The starting design is a nanobody that sits against a nuclear transport factor 2 family protein from Streptosporangiales, using its CDR3 loop, parts of CDR1 and CDR2, and one face of its framework. All structures and outcomes here are computational predictions, not laboratory measurements.

Target sequence: MTDIVTDLLRAEARRDVTSMAALLADDVVFEMPFAEPPSSVHGREALQKLLEEFLHGFYTEFTLHDIEVTPAHENGKYFAEYNSTGKAAAKDHEYRQRYAAVFQVHDGKITTWREYFNPLPLRAALA

Starting nanobody, numbered sequentially: EVQLVESGGGLVQAGGSLRLSCVASGIIPLTDLLAWYRQPPGNERDWVATIEGGKTDYADSVKGRFTVSRDNAKNTLYLQMNSLEPEDTATYYCWDVDAVIWGQGTLVTVSS

Computed backbone of the complex, before any changes:
Amino acid sequence: MTDIVTDLLRAEARRDVTSMAALLADDVVFEMPFAEPPSSVHGREALQKLLEEFLHGFYTEFTLHDIEVTPAHENGKYFAEYNSTGKAAAKDHEYRQRYAAVFQVHDGKITTWREYFNPLPLRAALA
Amino acid sequence: EVQLVESGGGLVQAGGSLRLSCVASGIIPLTDLLAWYRQPPGNERDWVATIEGGKTDYADSVKGRFTVSRDNAKNTLYLQMNSLEPEDTATYYCWDVDAVIWGQGTLVTVSS
Repeated sequence: MTDIVTDLLRAEARRDVTSMAALLADDVVFEMPFAEPPSSVHGREALQKLLEEFLHGFYTEFTLHDIEVTPAHENGKYFAEYNSTGKAAAKDHEYRQRYAAVFQVHDGKITTWREYFNPLPLRAALA
Repeated sequence: EVQLVESGGGLVQAGGSLRLSCVASGIIPLTDLLAWYRQPPGNERDWVATIEGGKTDYADSVKGRFTVSRDNAKNTLYLQMNSLEPEDTATYYCWDVDAVIWGQGTLVTVSS
């Protein structure tokens, strides 16, 4: 039996946004504290659109690997680390990323996904 | 909450020109690294052009025909599209890379 956060990340590894959206609460909040300025996306529909834009627009190749999910002491809270490897559509550059994330789960749905990505590789993929 | 808004799309005959604009809603300025992407009907989104600090770069398919620029006083990103071909038909999106914000898109249709 896997937890819902692992299920979400495995669906992402398949670039299966429909399956990911099914695990998200209607009012989910996706946070990107290292975006500049820091940004967030509110609601399942908006987050689904952002995921489509990255997984099927920004990337020509994509995999997610080295997924580690740790339940926190607080009920419904999870920490995760995971890597992505792929190619950005721009110039077919290899793009690698390492993420840390905090998730909140309530009533069997993900309500918060705060993802810390490294902005340096993202900028390099487009430079 | 910031959104990017593209405008300037429309129907144009092959050989024609269009200028697309992208502006951030509200008073938050566009950041330094900006890009244009396009999504042809039924296809995945393709990179078109990037601008960072006045330095520009283009996909081979548009080089020499398209020019990306920005006007910091107007907080606006532009894409000048010349010598348009039917293969340029797509929804065009702007992207503020550091802010991780995509625009809603503007449709360009090039008729033969």

CDR3 residues W95, V97 and V100 cover a hydrophobic target patch formed by M32, F54, F58, F117, L122 and L126. Around it, the nanobody's E52 and D98 form salt bridges with target R123, D57 with target K91, and R45 with target E53. This design is the first template, and each variant is compared with the best template so far.

The first variant combines I to G at position 28 with V to I at position 97, and the modelled interface deteriorates sharply. I28, in CDR1, has no steady target contact, while V97 rests on target L122 and L126. Glycine could loosen its loop and isoleucine could crowd the patch, but the variant has no reliable pose to distinguish these possibilities.

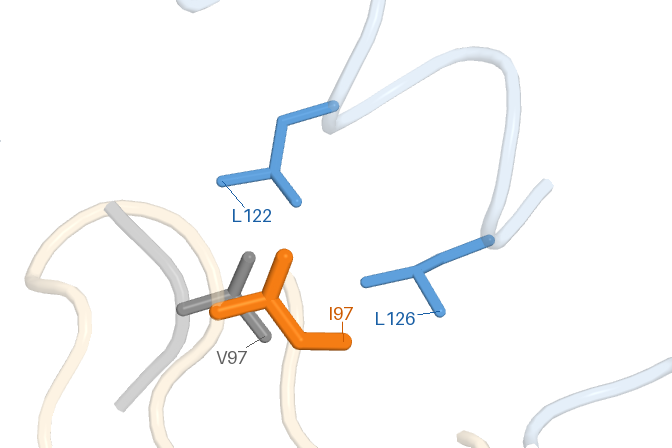
V to I at position 97 near target L122 and L126, with the old side chain gray, the new one orange and target residues blue. In every panel, a dashed line is a polar contact in that particular model; some don't hold up in repeat predictions, and the text doesn't count them.

Pairing T to S at position 31 with V to I at position 97 causes a large deterioration. T31, in CDR1, only grazes target E36 and P37, and the variant cannot be placed with confidence. The shared mutation suggests that isoleucine fits poorly in this template, although it is not tested alone.

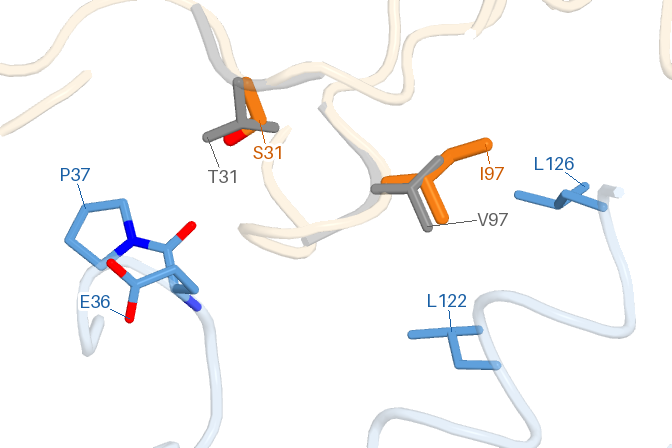
The mutations at positions 31 and 97, overlaid on the template's pose, with target E36, P37, L122 and L126.

With V to Y at position 97 and A to L at position 99, the modelled interface deteriorates severely. The backbone of A99 hydrogen-bonds to target E36 and S39, holding CDR3 close to the surface. Either larger side chain might disturb that approach, and no dependable pose emerges.

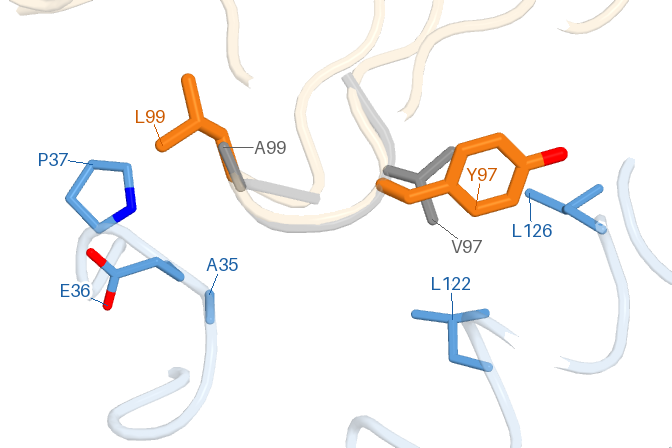
The mutations at positions 97 and 99, overlaid on the template's pose, with target E36, P37, L122 and L126.

L to Y at position 33 and D to I at position 98 together bring a steep deterioration. Both original residues, L33 in CDR1 and D98 in CDR3, lie against target R123. Isoleucine cannot replace the aspartate's salt bridge, and tyrosine adds bulk beside it. The variant's placement is uncertain.

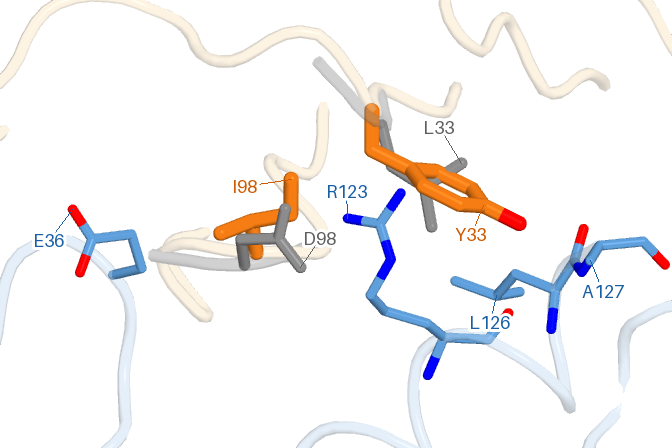
The mutations at positions 33 and 98, overlaid on the template's pose, with target E36, R123 and L126.

The next variant carries L to D at position 33 and W to L at position 95, and its modelled interface deteriorates greatly. In the template, W95 spans target F54, F58, L122 and L126. The mutations shrink this side chain and put a charge where L33 offers nonpolar contact to target R123, leaving no trustworthy pose.

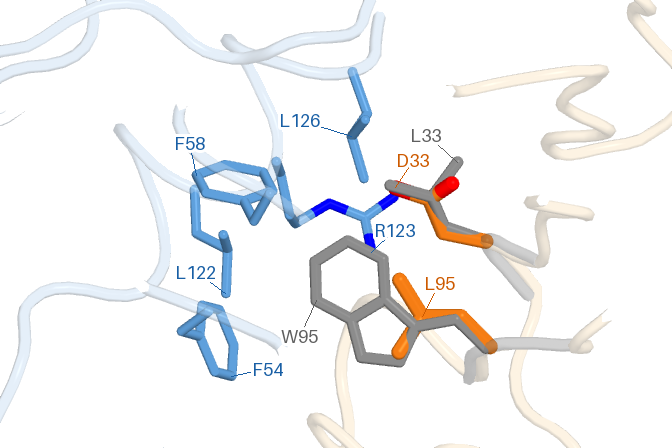
The mutations at positions 33 and 95, overlaid on the template's pose, with target F54, F58, L122, R123 and L126.

For E to D at position 52 with A to L at position 99, the modelled interface deteriorates. Aspartate keeps the charge of E52, in CDR2, but may be too short to reach target R123. Leucine could again crowd the backbone bonds at position 99. Without a settled pose, both explanations remain tentative.

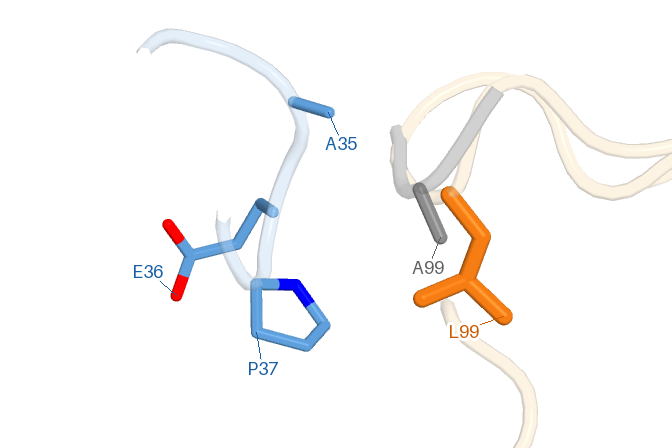
A to L at position 99 beside target A35, E36 and P37.

Deterioration follows L to F at position 33 combined with E to R at position 52. The salt-bridge partner of target R123 becomes a like charge, and the leucine touching it becomes a rigid ring. Repulsion is plausible, but the pose is too uncertain to show it.

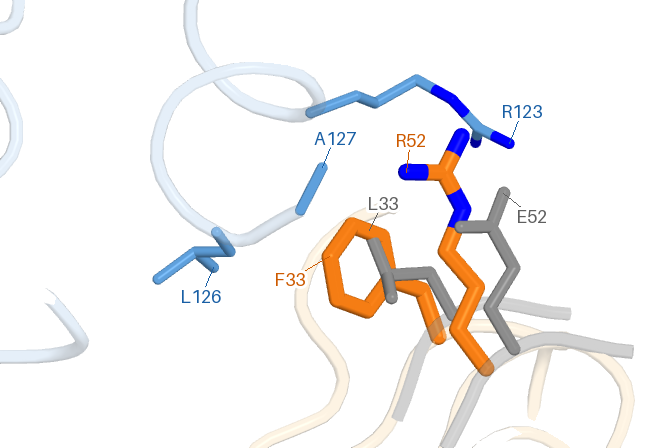
The mutations at positions 33 and 52 near target R123, L126 and A127.

When T to S at position 31 joins W to L at position 95, the modelled interface improves greatly. S31 has no steady target contact, and L95 keeps only target F58 from the tryptophan's partners. Elsewhere, L33 gains target L126, framework Y37 gains target F58, and framework W47 gains target A89. Removing the bulky indole may let the surrounding surface settle closer, although neither mutation is isolated. L95's earlier failure may therefore reflect its partner, D33. This variant becomes the template, carrying both mutations forward.

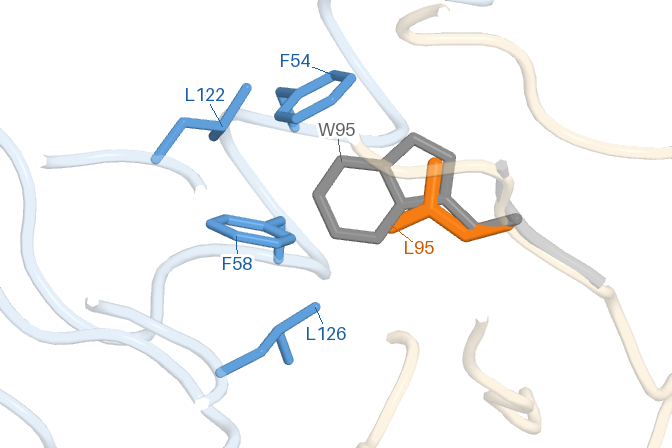
W to L at position 95 among target F54, F58, L122 and L126.

On this template, E to T at position 52 with D to E at position 57 makes the modelled interface deteriorate markedly. T52 hydrogen-bonds to target R123 and touches A127, but loses the salt bridge. E57, in CDR2, hardly reaches target K91 despite keeping its charge. The nanobody's D32 gains a bridge to R123 and T50 meets target L126, while W47 loses K91 and E44 its hydrogen bond to target H56. Side-chain length thus seems to matter alongside charge.

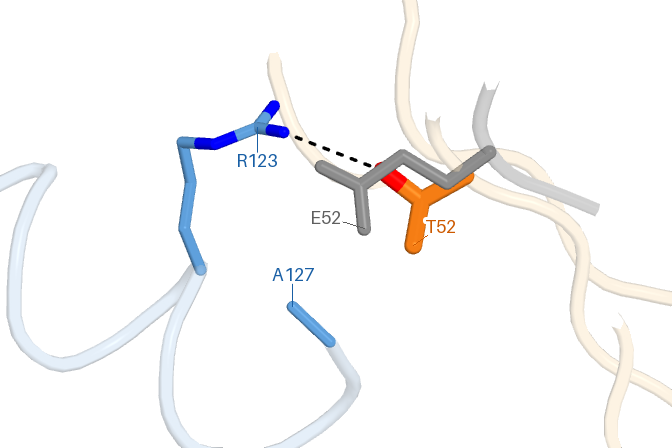
E to T at position 52 beside target R123 and A127.

I to E at position 28 and V to T at position 100 produce a large deterioration. Both keep their neighbours: target P37 for position 28, and target M32, F54 and F117 for position 100. Placing a carboxylate and a hydroxyl against these nonpolar groups probably costs hydration with little return. Framework E44 also loses contact with target H56.

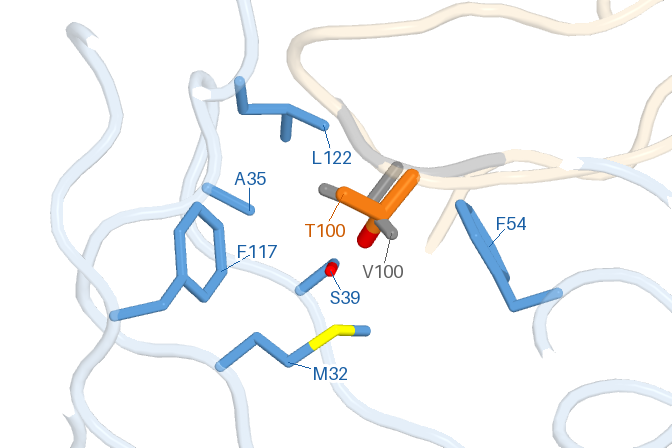
V to T at position 100 with target M32, F54, F117 and neighbouring residues.

The modelled interface deteriorates strongly with D to Y at position 32 and A to S at position 99. Y32, in CDR1, only brushes target R123, as the aspartate does, and S99 keeps the backbone bonds to target E36 and S39. D98 loses its close packing with R123. Less negative charge near that arginine may contribute, but the contacts explain little of so large a change.

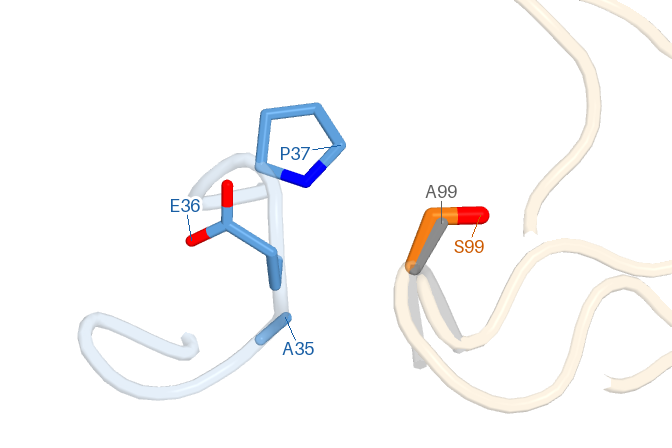
A to S at position 99 beside target A35, E36 and P37.

Two CDR2 mutations, T to I at position 50 and D to I at position 57, lead to a pronounced deterioration. I50 turns a glancing contact with target L126 into a full one and adds A90, but I57 gives up the salt bridge to target K91. W47 also loses K91, and E44 loses target H56. The added hydrophobic contact apparently cannot offset these losses.

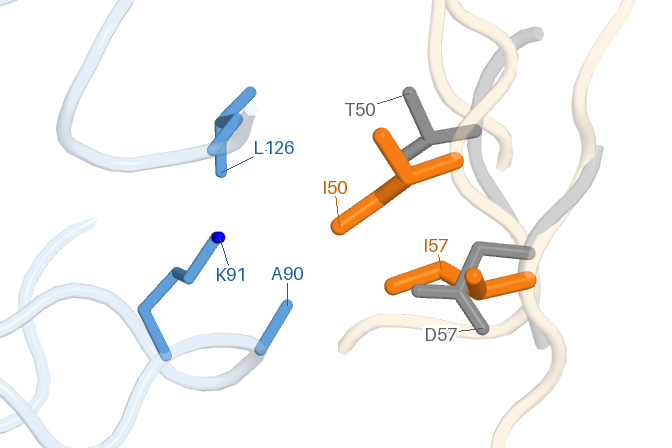
The mutations at positions 50 and 57 with target A90, K91 and L126.

After D to P at position 57 and D to E at position 98, the modelled interface deteriorates substantially. E98 retains the backbone bond to target E36 and the bridge to R123, though without the close packing. P57 abandons target K91 and merely skims L126, while W47 and E44 again lose K91 and H56. All three replacements of D57 break its bridge and accompany deterioration, which suggests that aspartate suits this site.

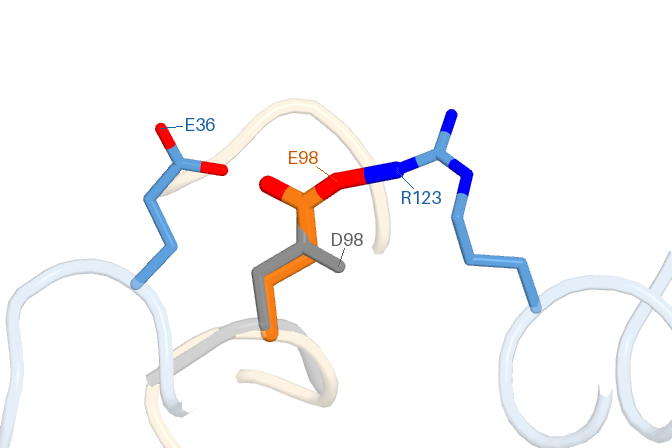
D to E at position 98 beside target E36 and R123.

Combining L to E at position 33 with D to W at position 98 yields a severe deterioration. A charge replaces the leucine that touches target R123 and L126, and a large neutral ring replaces a salt-bridging aspartate. Either could be disruptive, and no credible pose is found.

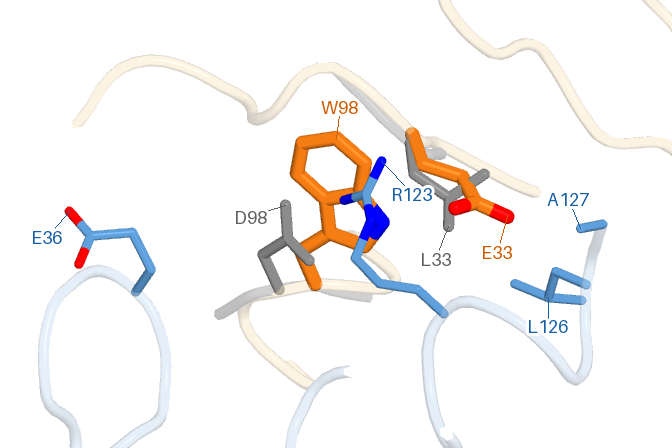
The mutations at positions 33 and 98, overlaid on the template's pose, with target E36, R123 and L126.

With D to H at position 32 and D to I at position 98, the modelled interface deteriorates sharply. The pose is unresolved, but the mutations remove two carboxylates near target R123, one peripheral and one salt-bridged, probably leaving its charge poorly matched.

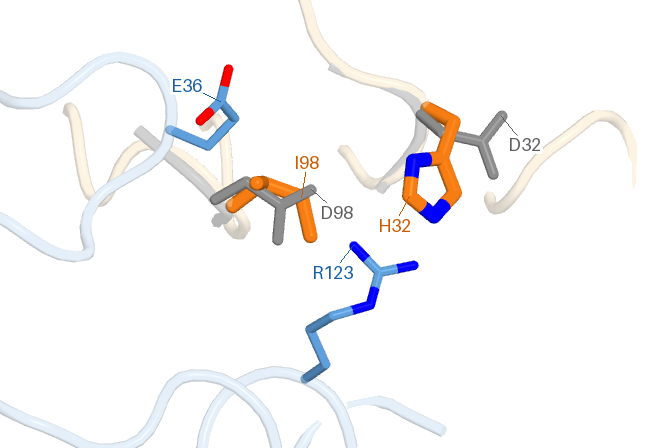
The mutations at positions 32 and 98, overlaid on the template's pose, with target E36 and R123.

G to D at position 54 accompanies V to I at position 97, and the modelled interface improves. Position 54, in CDR2, has no steady target contact before or after. I97 keeps target L122 and L126 and extends to target F54 and F58. The nanobody's A35 and Y37 gain L126, and D32 bridges to target R123. Isoleucine, unsuccessful beside W95, may now fill room left by the smaller L95, though a contribution from D54 cannot be excluded. Both mutations are kept.

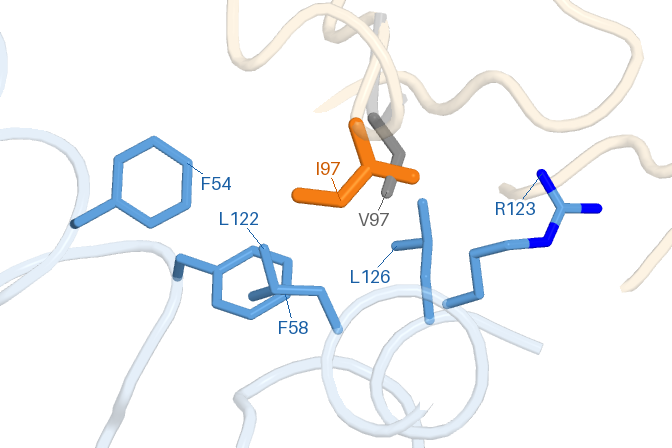
V to I at position 97 among target F54, F58, L122, R123 and L126.

This last variant is the best overall. It carries S31, D54, L95 and I97, and its modelled interface is confidently placed and greatly improved over the start.

Final nanobody: EVQLVESGGGLVQAGGSLRLSCVASGIIPLSDLLAWYRQPPGNERDWVATIEGDKTDYADSVKGRFTVSRDNAKNTLYLQMNSLEPEDTATYYCLDIDAVIWGQGTLVTVSS

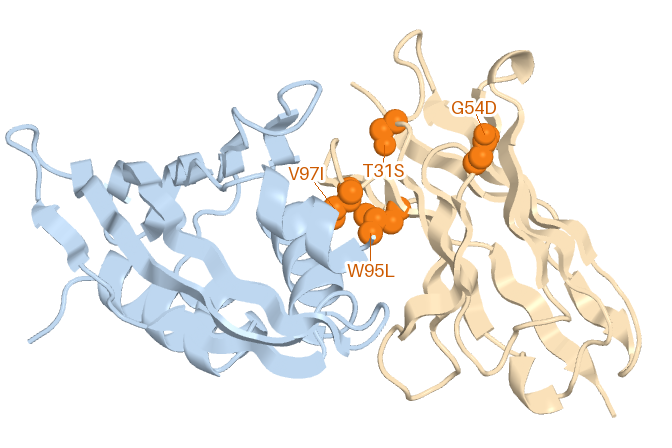
The final complex, with the target pale blue, the nanobody pale orange and side chains that differ from the start as orange spheres.

The predictions favor medium-sized aliphatic side chains over the target's hydrophobic patch: L95 and I97 together, with V100 and L33 beside them and framework Y37 and W102 adding aromatic contact. Around the patch they favor matched charges, with D32, E52 and D98 at target R123, D57 at K91, and R45 at E53. They also favor a small A99 and CDR3 backbone bonds to target E36 and S39. Since mutations come in pairs, individual effects remain inferred, but the patterns to avoid are excess bulk in CDR3, polar groups at positions 33 and 100, and removing or resizing the acidic side chains that reach R123 and K91.